# Side-chain swaps in a nanobody against P2X purinoceptor 7-like

Target, P2X purinoceptor 7-like from Chordata (possibly a single domain): MDWCTCGNCVDHRKVKENVCCREQMRVCERREKEPGIDCITQHHGSPQVCLAVDVLETAYFAYRDHYGVTFGNDWKRYTAYRQFVRWCYEFLGKKNRVTLPSCTVAAIRNHFPSPDYTGFREADD

Starting nanobody, numbered sequentially rather than by an antibody scheme: EVQLVESGGGLVQAGESLRLSCAASGSTSGIVLMGWYRQPPGKQREGVAAINRRGVISYAESVKGRFAISKANAKNTVYLQMNSLRPEDTAVYYCKVSVKRYDYWGQGTQVTVSS

All structures and binding outcomes here are computed, and none has been tested by experiment.

## Trial 1

Problem: What does Asn52→Phe + Tyr59→Met do in CDR2 of the starting nanobody, the first parent?

Solution: The variant is predicted to bind more weakly and is dropped. The nanobody's Asn52 rests against target Glu23, while its Tyr59 only grazes target Met25. The new complex cannot be placed reliably, but a bulky, nonpolar ring may be a poor neighbor for the glutamate.

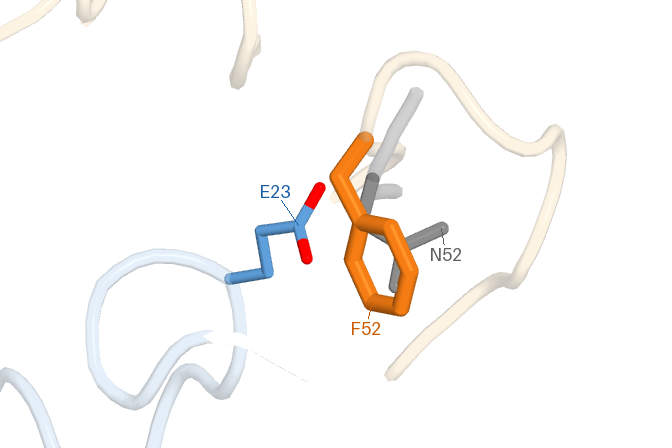
Asn52→Phe beside target Glu23, with the old side chain gray, the new one orange and target residues blue. Throughout, dashed lines are the polar contacts of just the one model drawn; the text counts only contacts that most of the models share.

## Trial 2

Problem: How does Val32→Ile + Arg53→His, in CDR1 and CDR2, compare?

Solution: Predicted affinity is higher, and this becomes the parent. Ile32 packs against target Thr5 and Arg22, which valine hardly reaches. His53 gives up arginine's contact with target Trp3 and its salt bridge to Glu23, but still touches that glutamate. The nanobody's Asn52 gains a hydrogen bond to the Glu23 backbone, and its Tyr37 one to target Glu32. Either swap could be responsible.

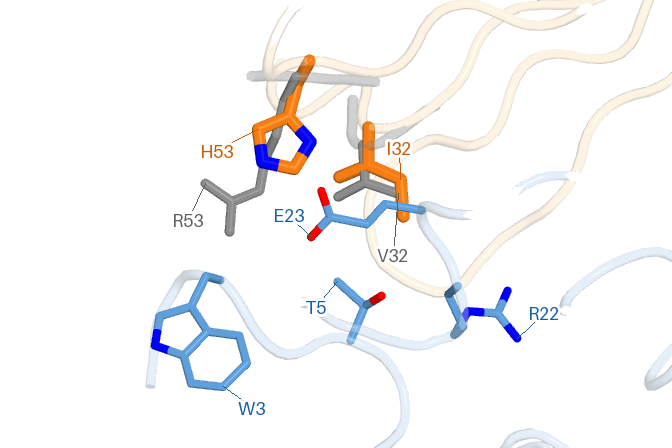
Val32→Ile + Arg53→His with target Trp3, Thr5, Arg22 and Glu23.

## Trial 3

Problem: What follows from Val99→Ser + Lys100→Phe in CDR3?

Solution: The pair is predicted to impair binding severely, so the parent stays. Val99 has no lasting target contact, and Lys100 only brushes target Thr5 and Arg22. These contacts do not explain the loss, and the variant yields no dependable structure.

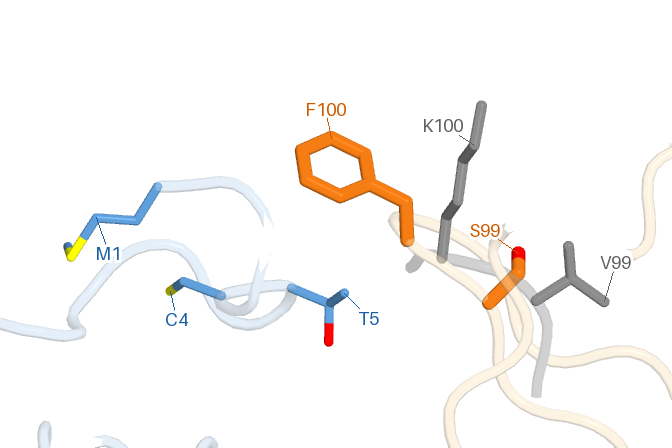
Val99→Ser + Lys100→Phe with target Met1, Cys4 and Thr5.

## Trial 4

Problem: How does the parent respond to Tyr59→Gly + Arg101→Gln?

Solution: Predicted affinity is about the same, and the parent is retained. Gln101 loses arginine's salt bridge to target Asp38 but preserves the hydrogen bond from its own backbone to target Arg22. Position 59 remains marginal beside target Met25. Neither the bridge nor the ring appears essential.

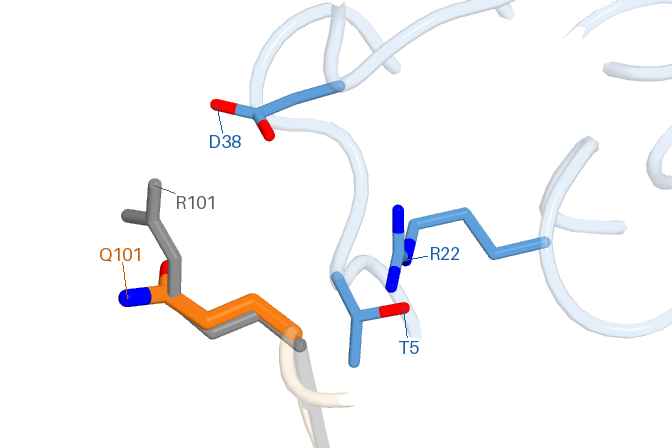
Arg101→Gln with target Thr5, Arg22 and Asp38.

## Trial 5

Problem: What is the effect of Leu33→Tyr + Arg54→Asn?

Solution: The swaps are predicted to destabilize the complex and are discarded. Tyr33 extends leucine's contact with target Glu23 to Met25. Short, neutral Asn54, however, loses arginine's salt bridge to target Glu23 and hydrogen bond to the target's Asn18 backbone. Losing these links may outweigh the extra packing.

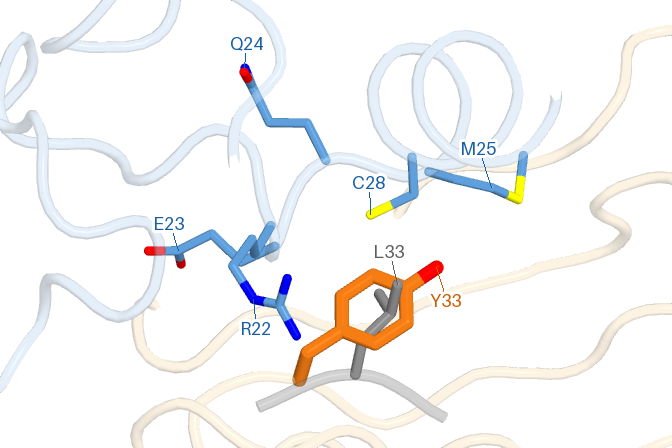
Leu33→Tyr with target Arg22, Glu23, Gln24, Met25 and Cys28.

## Trial 6

Problem: How does Ala50→Met + Asn52→Ser fare in CDR2?

Solution: Predicted affinity falls, leaving the parent in place. Met50 touches target Glu23 as well as alanine's partner, Met25. Ser52 still meets Glu23 but lacks asparagine's hydrogen bonds, and the nanobody's Ile32 slips off target Arg22. The larger methionine may nudge the surfaces out of register.

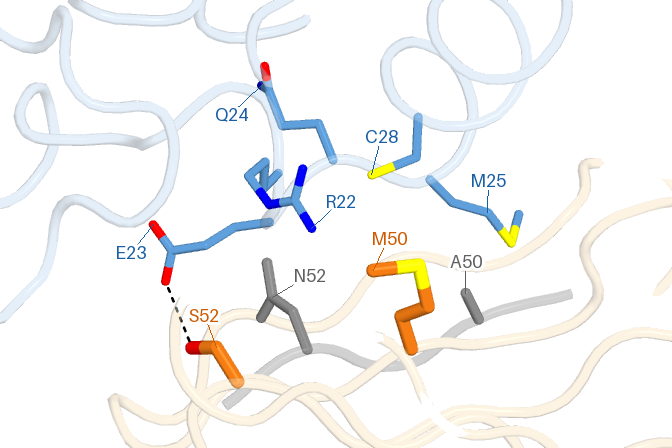
Ala50→Met + Asn52→Ser with target Arg22, Glu23, Gln24, Met25 and Cys28.

## Trial 7

Problem: What happens with Ile32→Thr + Arg101→Met?

Solution: The variant is predicted to bind far more weakly and is set aside. No credible arrangement emerges. Threonine is smaller and more polar than the isoleucine lying against target Thr5 and Arg22, and methionine cannot form a salt bridge with target Asp38. Either could contribute, although that bridge seems dispensable in trial 4.

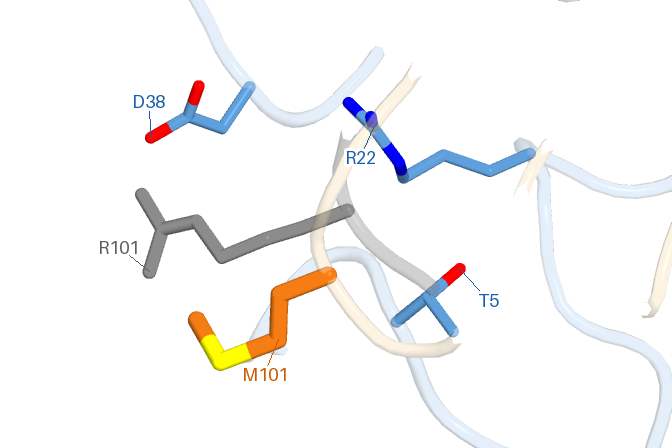
Arg101→Met with target Thr5, Arg22 and Asp38.

## Trial 8

Problem: What does Ile32→Glu + Arg101→Gln do?

Solution: Predicted affinity drops sharply, and the parent stands. Gln101 is tolerated in trial 4, so suspicion falls on the nanobody's new glutamate. It puts a charge where a hydrophobic side chain packs, near the target's acidic Glu23. The modelled complex is too uncertain to confirm a repulsion.

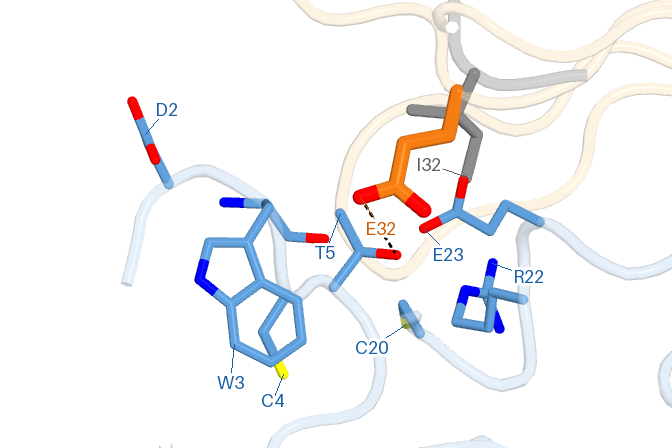
Ile32→Glu with target residues including Trp3, Thr5, Arg22 and Glu23.

## Trial 9

Problem: How does Ile32→Thr + Arg54→Asn compare with the parent?

Solution: It is predicted to bind more weakly and is not kept. Thr32 merely skims target Thr5 and Glu23, without isoleucine's packing on Arg22. Asn54 loses the links to target Asn18 and Glu23, retaining only a faint touch on the latter. Both replacements seem too short for the original contacts.

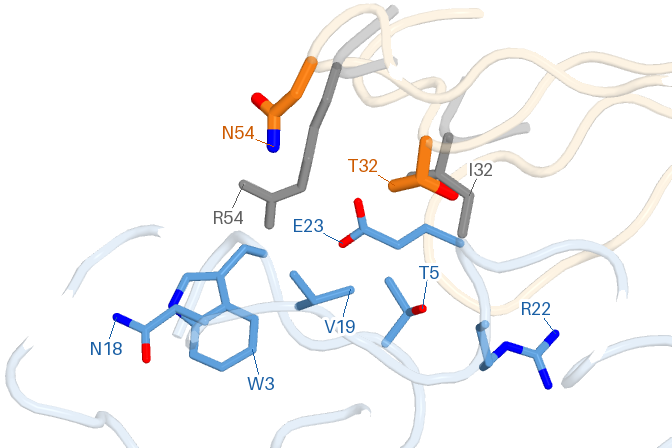
Ile32→Thr + Arg54→Asn with target residues including Thr5, Asn18, Arg22 and Glu23.

## Trial 10

Problem: What comes of Leu33→Ile + Val99→Ser?

Solution: The pair is predicted to destabilize the complex greatly and is dropped. Its binding geometry is unresolved. Isoleucine branches closer to the backbone than leucine, which could disturb packing on target Glu23. Ser99 also features in trial 3, hinting that valine supports the shape of CDR3.

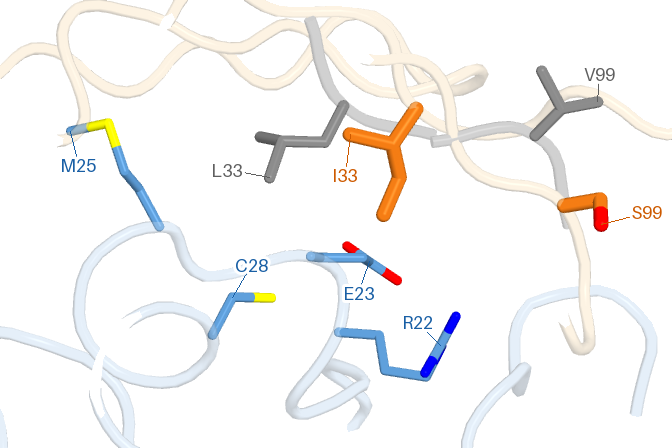
Leu33→Ile + Val99→Ser with target Arg22, Glu23, Met25 and Cys28.

## Trial 11

Problem: What changes with Ser58→Leu + Lys96→Arg?

Solution: Predicted affinity is lower, so the parent continues. Leu58 adds target Arg26 to serine's contact with Met25. Arg96, like lysine, pairs with target Glu32 while sitting near the like-charged Arg31. The nanobody's Tyr37 shifts its hydrogen bond from target Glu32 to Glu29. The contacts offer no clear cause.

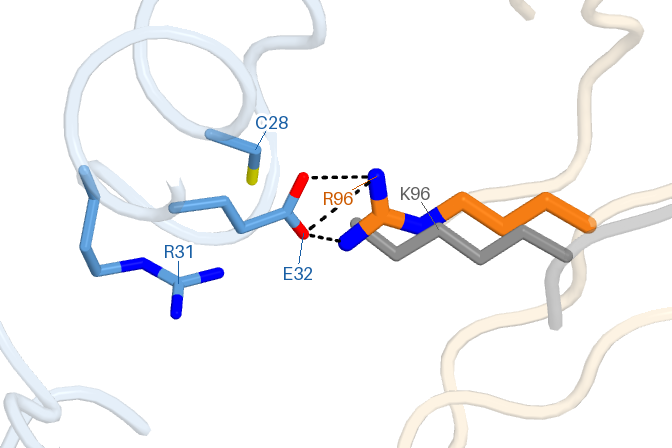
Lys96→Arg with target Cys28, Arg31 and Glu32.

## Trial 12

Problem: What does Ile32→Val + Ser58→Ile bring?

Solution: The swaps are predicted to impair binding and are not adopted. Val32 loosens the packing on target Thr5 and Arg22, consistent with isoleucine helping in trial 2. Ile58 reaches target Tyr89 as well as Met25, but again a larger hydrophobic residue here comes with no overall gain.

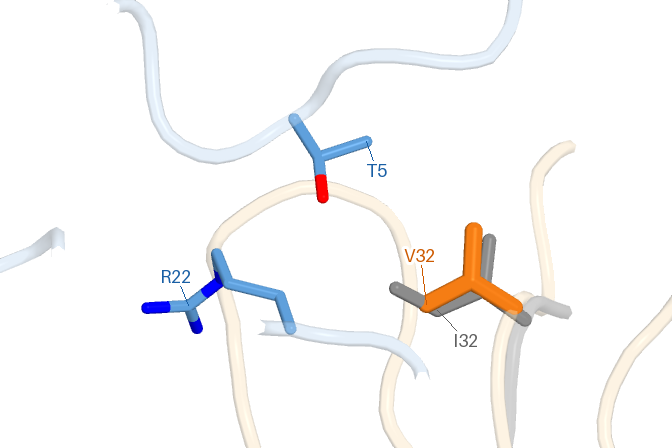
Ile32→Val with target Thr5 and Arg22.

## Trial 13

Problem: How does Leu33→Met + Tyr102→Ser, in CDR1 and CDR3, fare?

Solution: The variant is predicted to bind more tightly and becomes the parent. Where leucine packs only on target Glu23, flexible, unbranched Met33 also reaches Gln24, Met25 and Cys28. Ser102 gives up tyrosine's slight touch on target Arg22, and the nanobody's Ile32 eases off target Thr5. Methionine's broader fit is the likelier cause, though it is not tested alone.

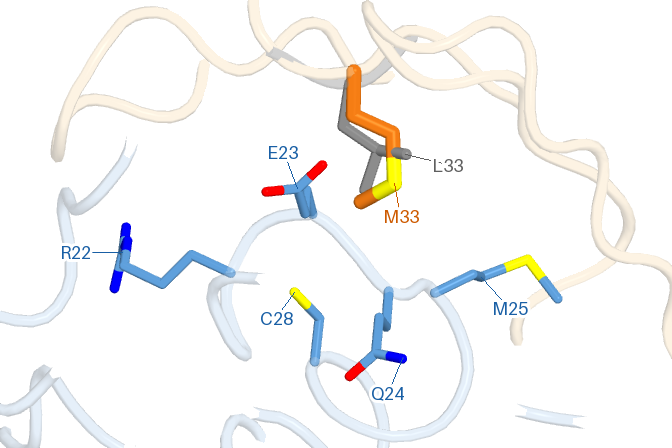
Leu33→Met with target Arg22, Glu23, Gln24, Met25 and Cys28.

## Trial 14

Problem: What is the result of Ala50→Gly + Asn52→Leu?

Solution: Predicted affinity is much lower, and the parent is unchanged. The variant finds no convincing placement. Glycine removes the methyl group resting on target Met25, and leucine's side chain cannot hydrogen-bond to the target's Glu23 backbone. As in trial 1, a nonpolar residue at 52 may be unsuitable.

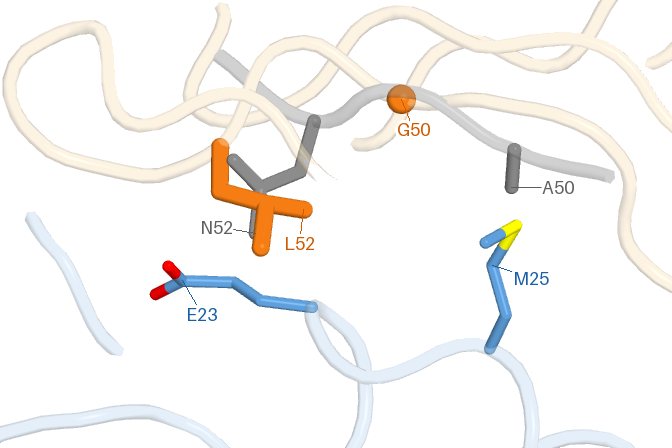
Ala50→Gly + Asn52→Leu with target Glu23 and Met25.

## Trial 15

Problem: What does Ile32→Leu + Ala50→Ser do?

Solution: These swaps are predicted to impair binding heavily and are discarded. Leucine changes the branching against target Arg22, and serine puts a hydroxyl beside the target's nonpolar Met25. Both spots may demand a precise fit, but no trustworthy structure shows which matters more.

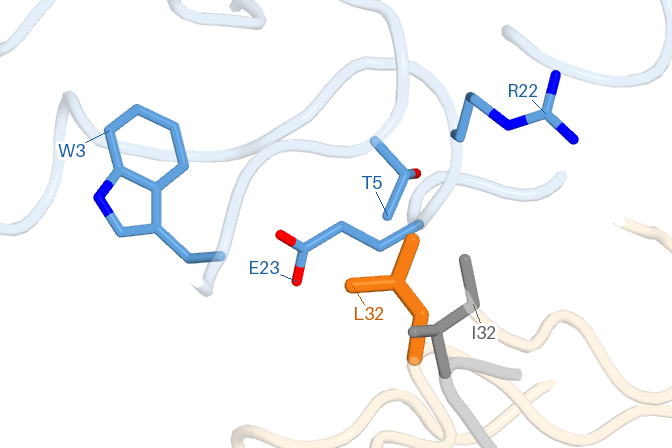
Ile32→Leu with target Trp3, Thr5, Arg22 and Glu23.

## Trial 16

Problem: How does the parent take Asn52→Ser + Asp103→Asn?

Solution: The pair is predicted to stabilize the complex and is carried forward. Asp103 in CDR3 sits near the like-charged target Glu32, whereas neutral Asn103 hydrogen-bonds to it. Ser52 replaces asparagine's bond to the target's Glu23 backbone with one to its side chain. The nanobody's Tyr37 switches from target Glu32 to Glu29. Relief of repulsion plausibly helps, and serine's presence here suggests Met50 is the liability in trial 6.

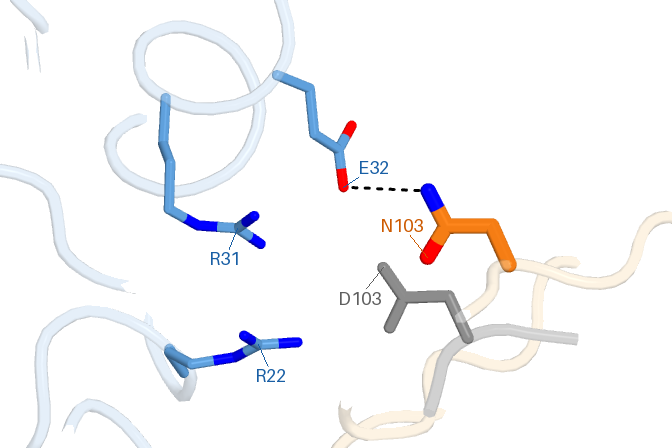
Asp103→Asn with target Arg22, Arg31 and Glu32.

## Trial 17

Problem: What follows from Ser52→Asn + Arg54→Ser?

Solution: The variant is predicted to bind far more weakly and is dropped. Asn52 still hydrogen-bonds to target Glu23, but Ser54 loses arginine's hold on target Trp3, Asn18 and Glu23. The nanobody's Met33 also leaves target Cys28. Since asparagine serves at 52 in earlier parents, the missing arginine is the likelier cause.

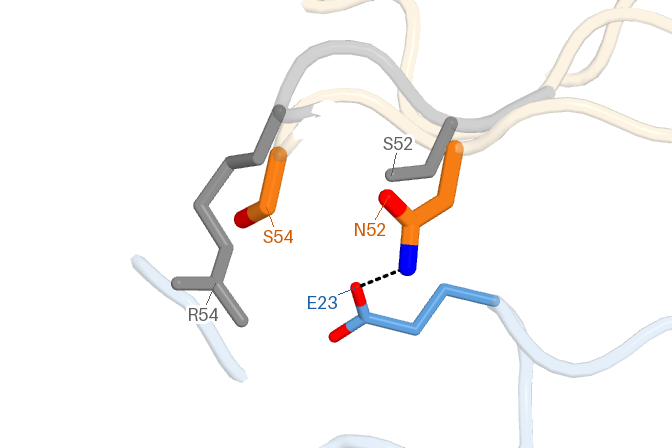
Ser52→Asn + Arg54→Ser near target Glu23, with the old binder laid onto the new pose.

## Trial 18

Problem: What is the effect of His53→Ala + Arg54→Lys?

Solution: Predicted affinity decreases, so the parent remains. Lys54 keeps the salt bridge to target Glu23 and the bond to the Asn18 backbone, but not the packing on Trp3. Ala53 loses histidine's faint contacts with target Thr5 and Glu23. Arginine's flat guanidinium group may offer a fit that charge alone cannot.

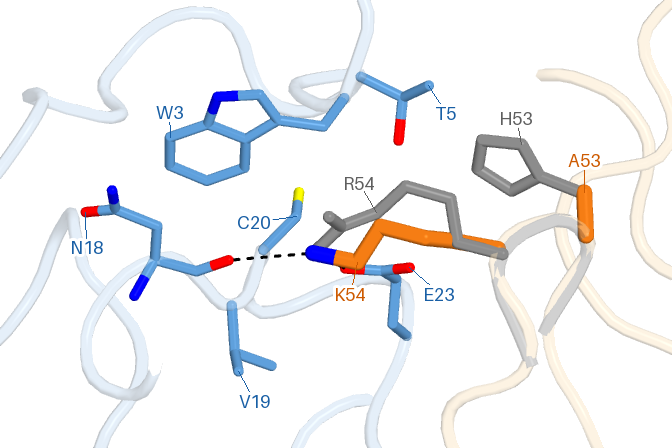
His53→Ala + Arg54→Lys with target residues including Trp3, Thr5, Asn18 and Glu23.

## Trial 19

Problem: What happens with Tyr59→Phe + Asn103→His?

Solution: Predicted binding is essentially unchanged, and the parent is kept. Phe59, like tyrosine, scarcely meets target Met25. His103 loses the hydrogen bond to target Glu32, while the nanobody's Arg101 gains packing on target Asp38. Avoiding a negative charge at 103 may matter more than the bond itself.

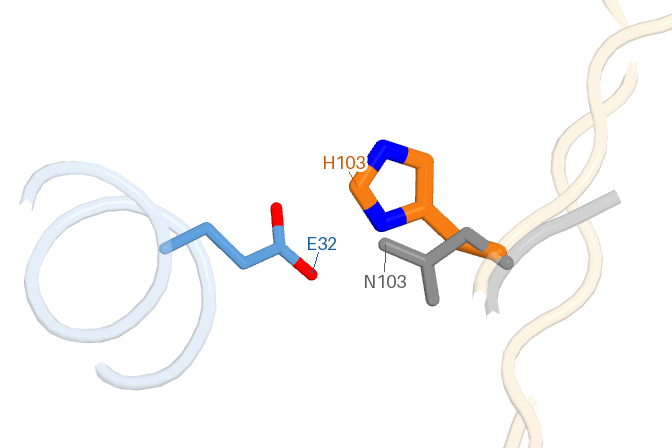
Asn103→His with target Glu32.

## What the target wants

The best design comes from trial 16 and carries Val32→Ile + Leu33→Met + Asn52→Ser + Arg53→His + Tyr102→Ser + Asp103→Asn. It is predicted to bind much more tightly than the starting nanobody, with moderate confidence in the modelled interface.

Final sequence: EVQLVESGGGLVQAGESLRLSCAASGSTSGIIMMGWYRQPPGKQREGVAAISHRGVISYAESVKGRFAISKANAKNTVYLQMNSLRPEDTAVYYCKVSVKRSNYWGQGTQVTVSS

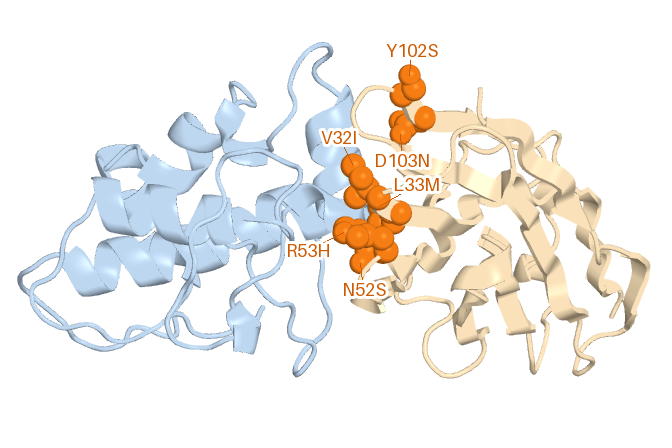
The whole final complex, with the target pale blue, the binder pale orange and side chains that differ from the start as orange spheres.

The predictions favor a close fit around the target's Arg22, Glu23 and Met25, though paired swaps leave individual roles inferred. In CDR1, that means isoleucine at 32 against target Thr5 and Arg22, and flexible methionine at 33 across target Glu23, Met25 and Cys28. In CDR2, it means alanine at 50 and serine at 58 beside target Met25, a small hydrogen-bonding residue at 52, and arginine at 54 spanning target Trp3, Asn18 and Glu23.

The target's acidic Glu29 and Glu32 suit the nanobody's Tyr37, Lys96 and a neutral residue at 103. The nanobody's Val99 and Lys100 are best retained, with their backbones bonding to target Arg22 in the final model, while position 59 appears tolerant.

The predictions argue against shortening Arg54, reshaping or charging Ile32, replacing Ala50, placing large hydrophobic residues at 52 or 58, and setting a negative charge beside target Glu32.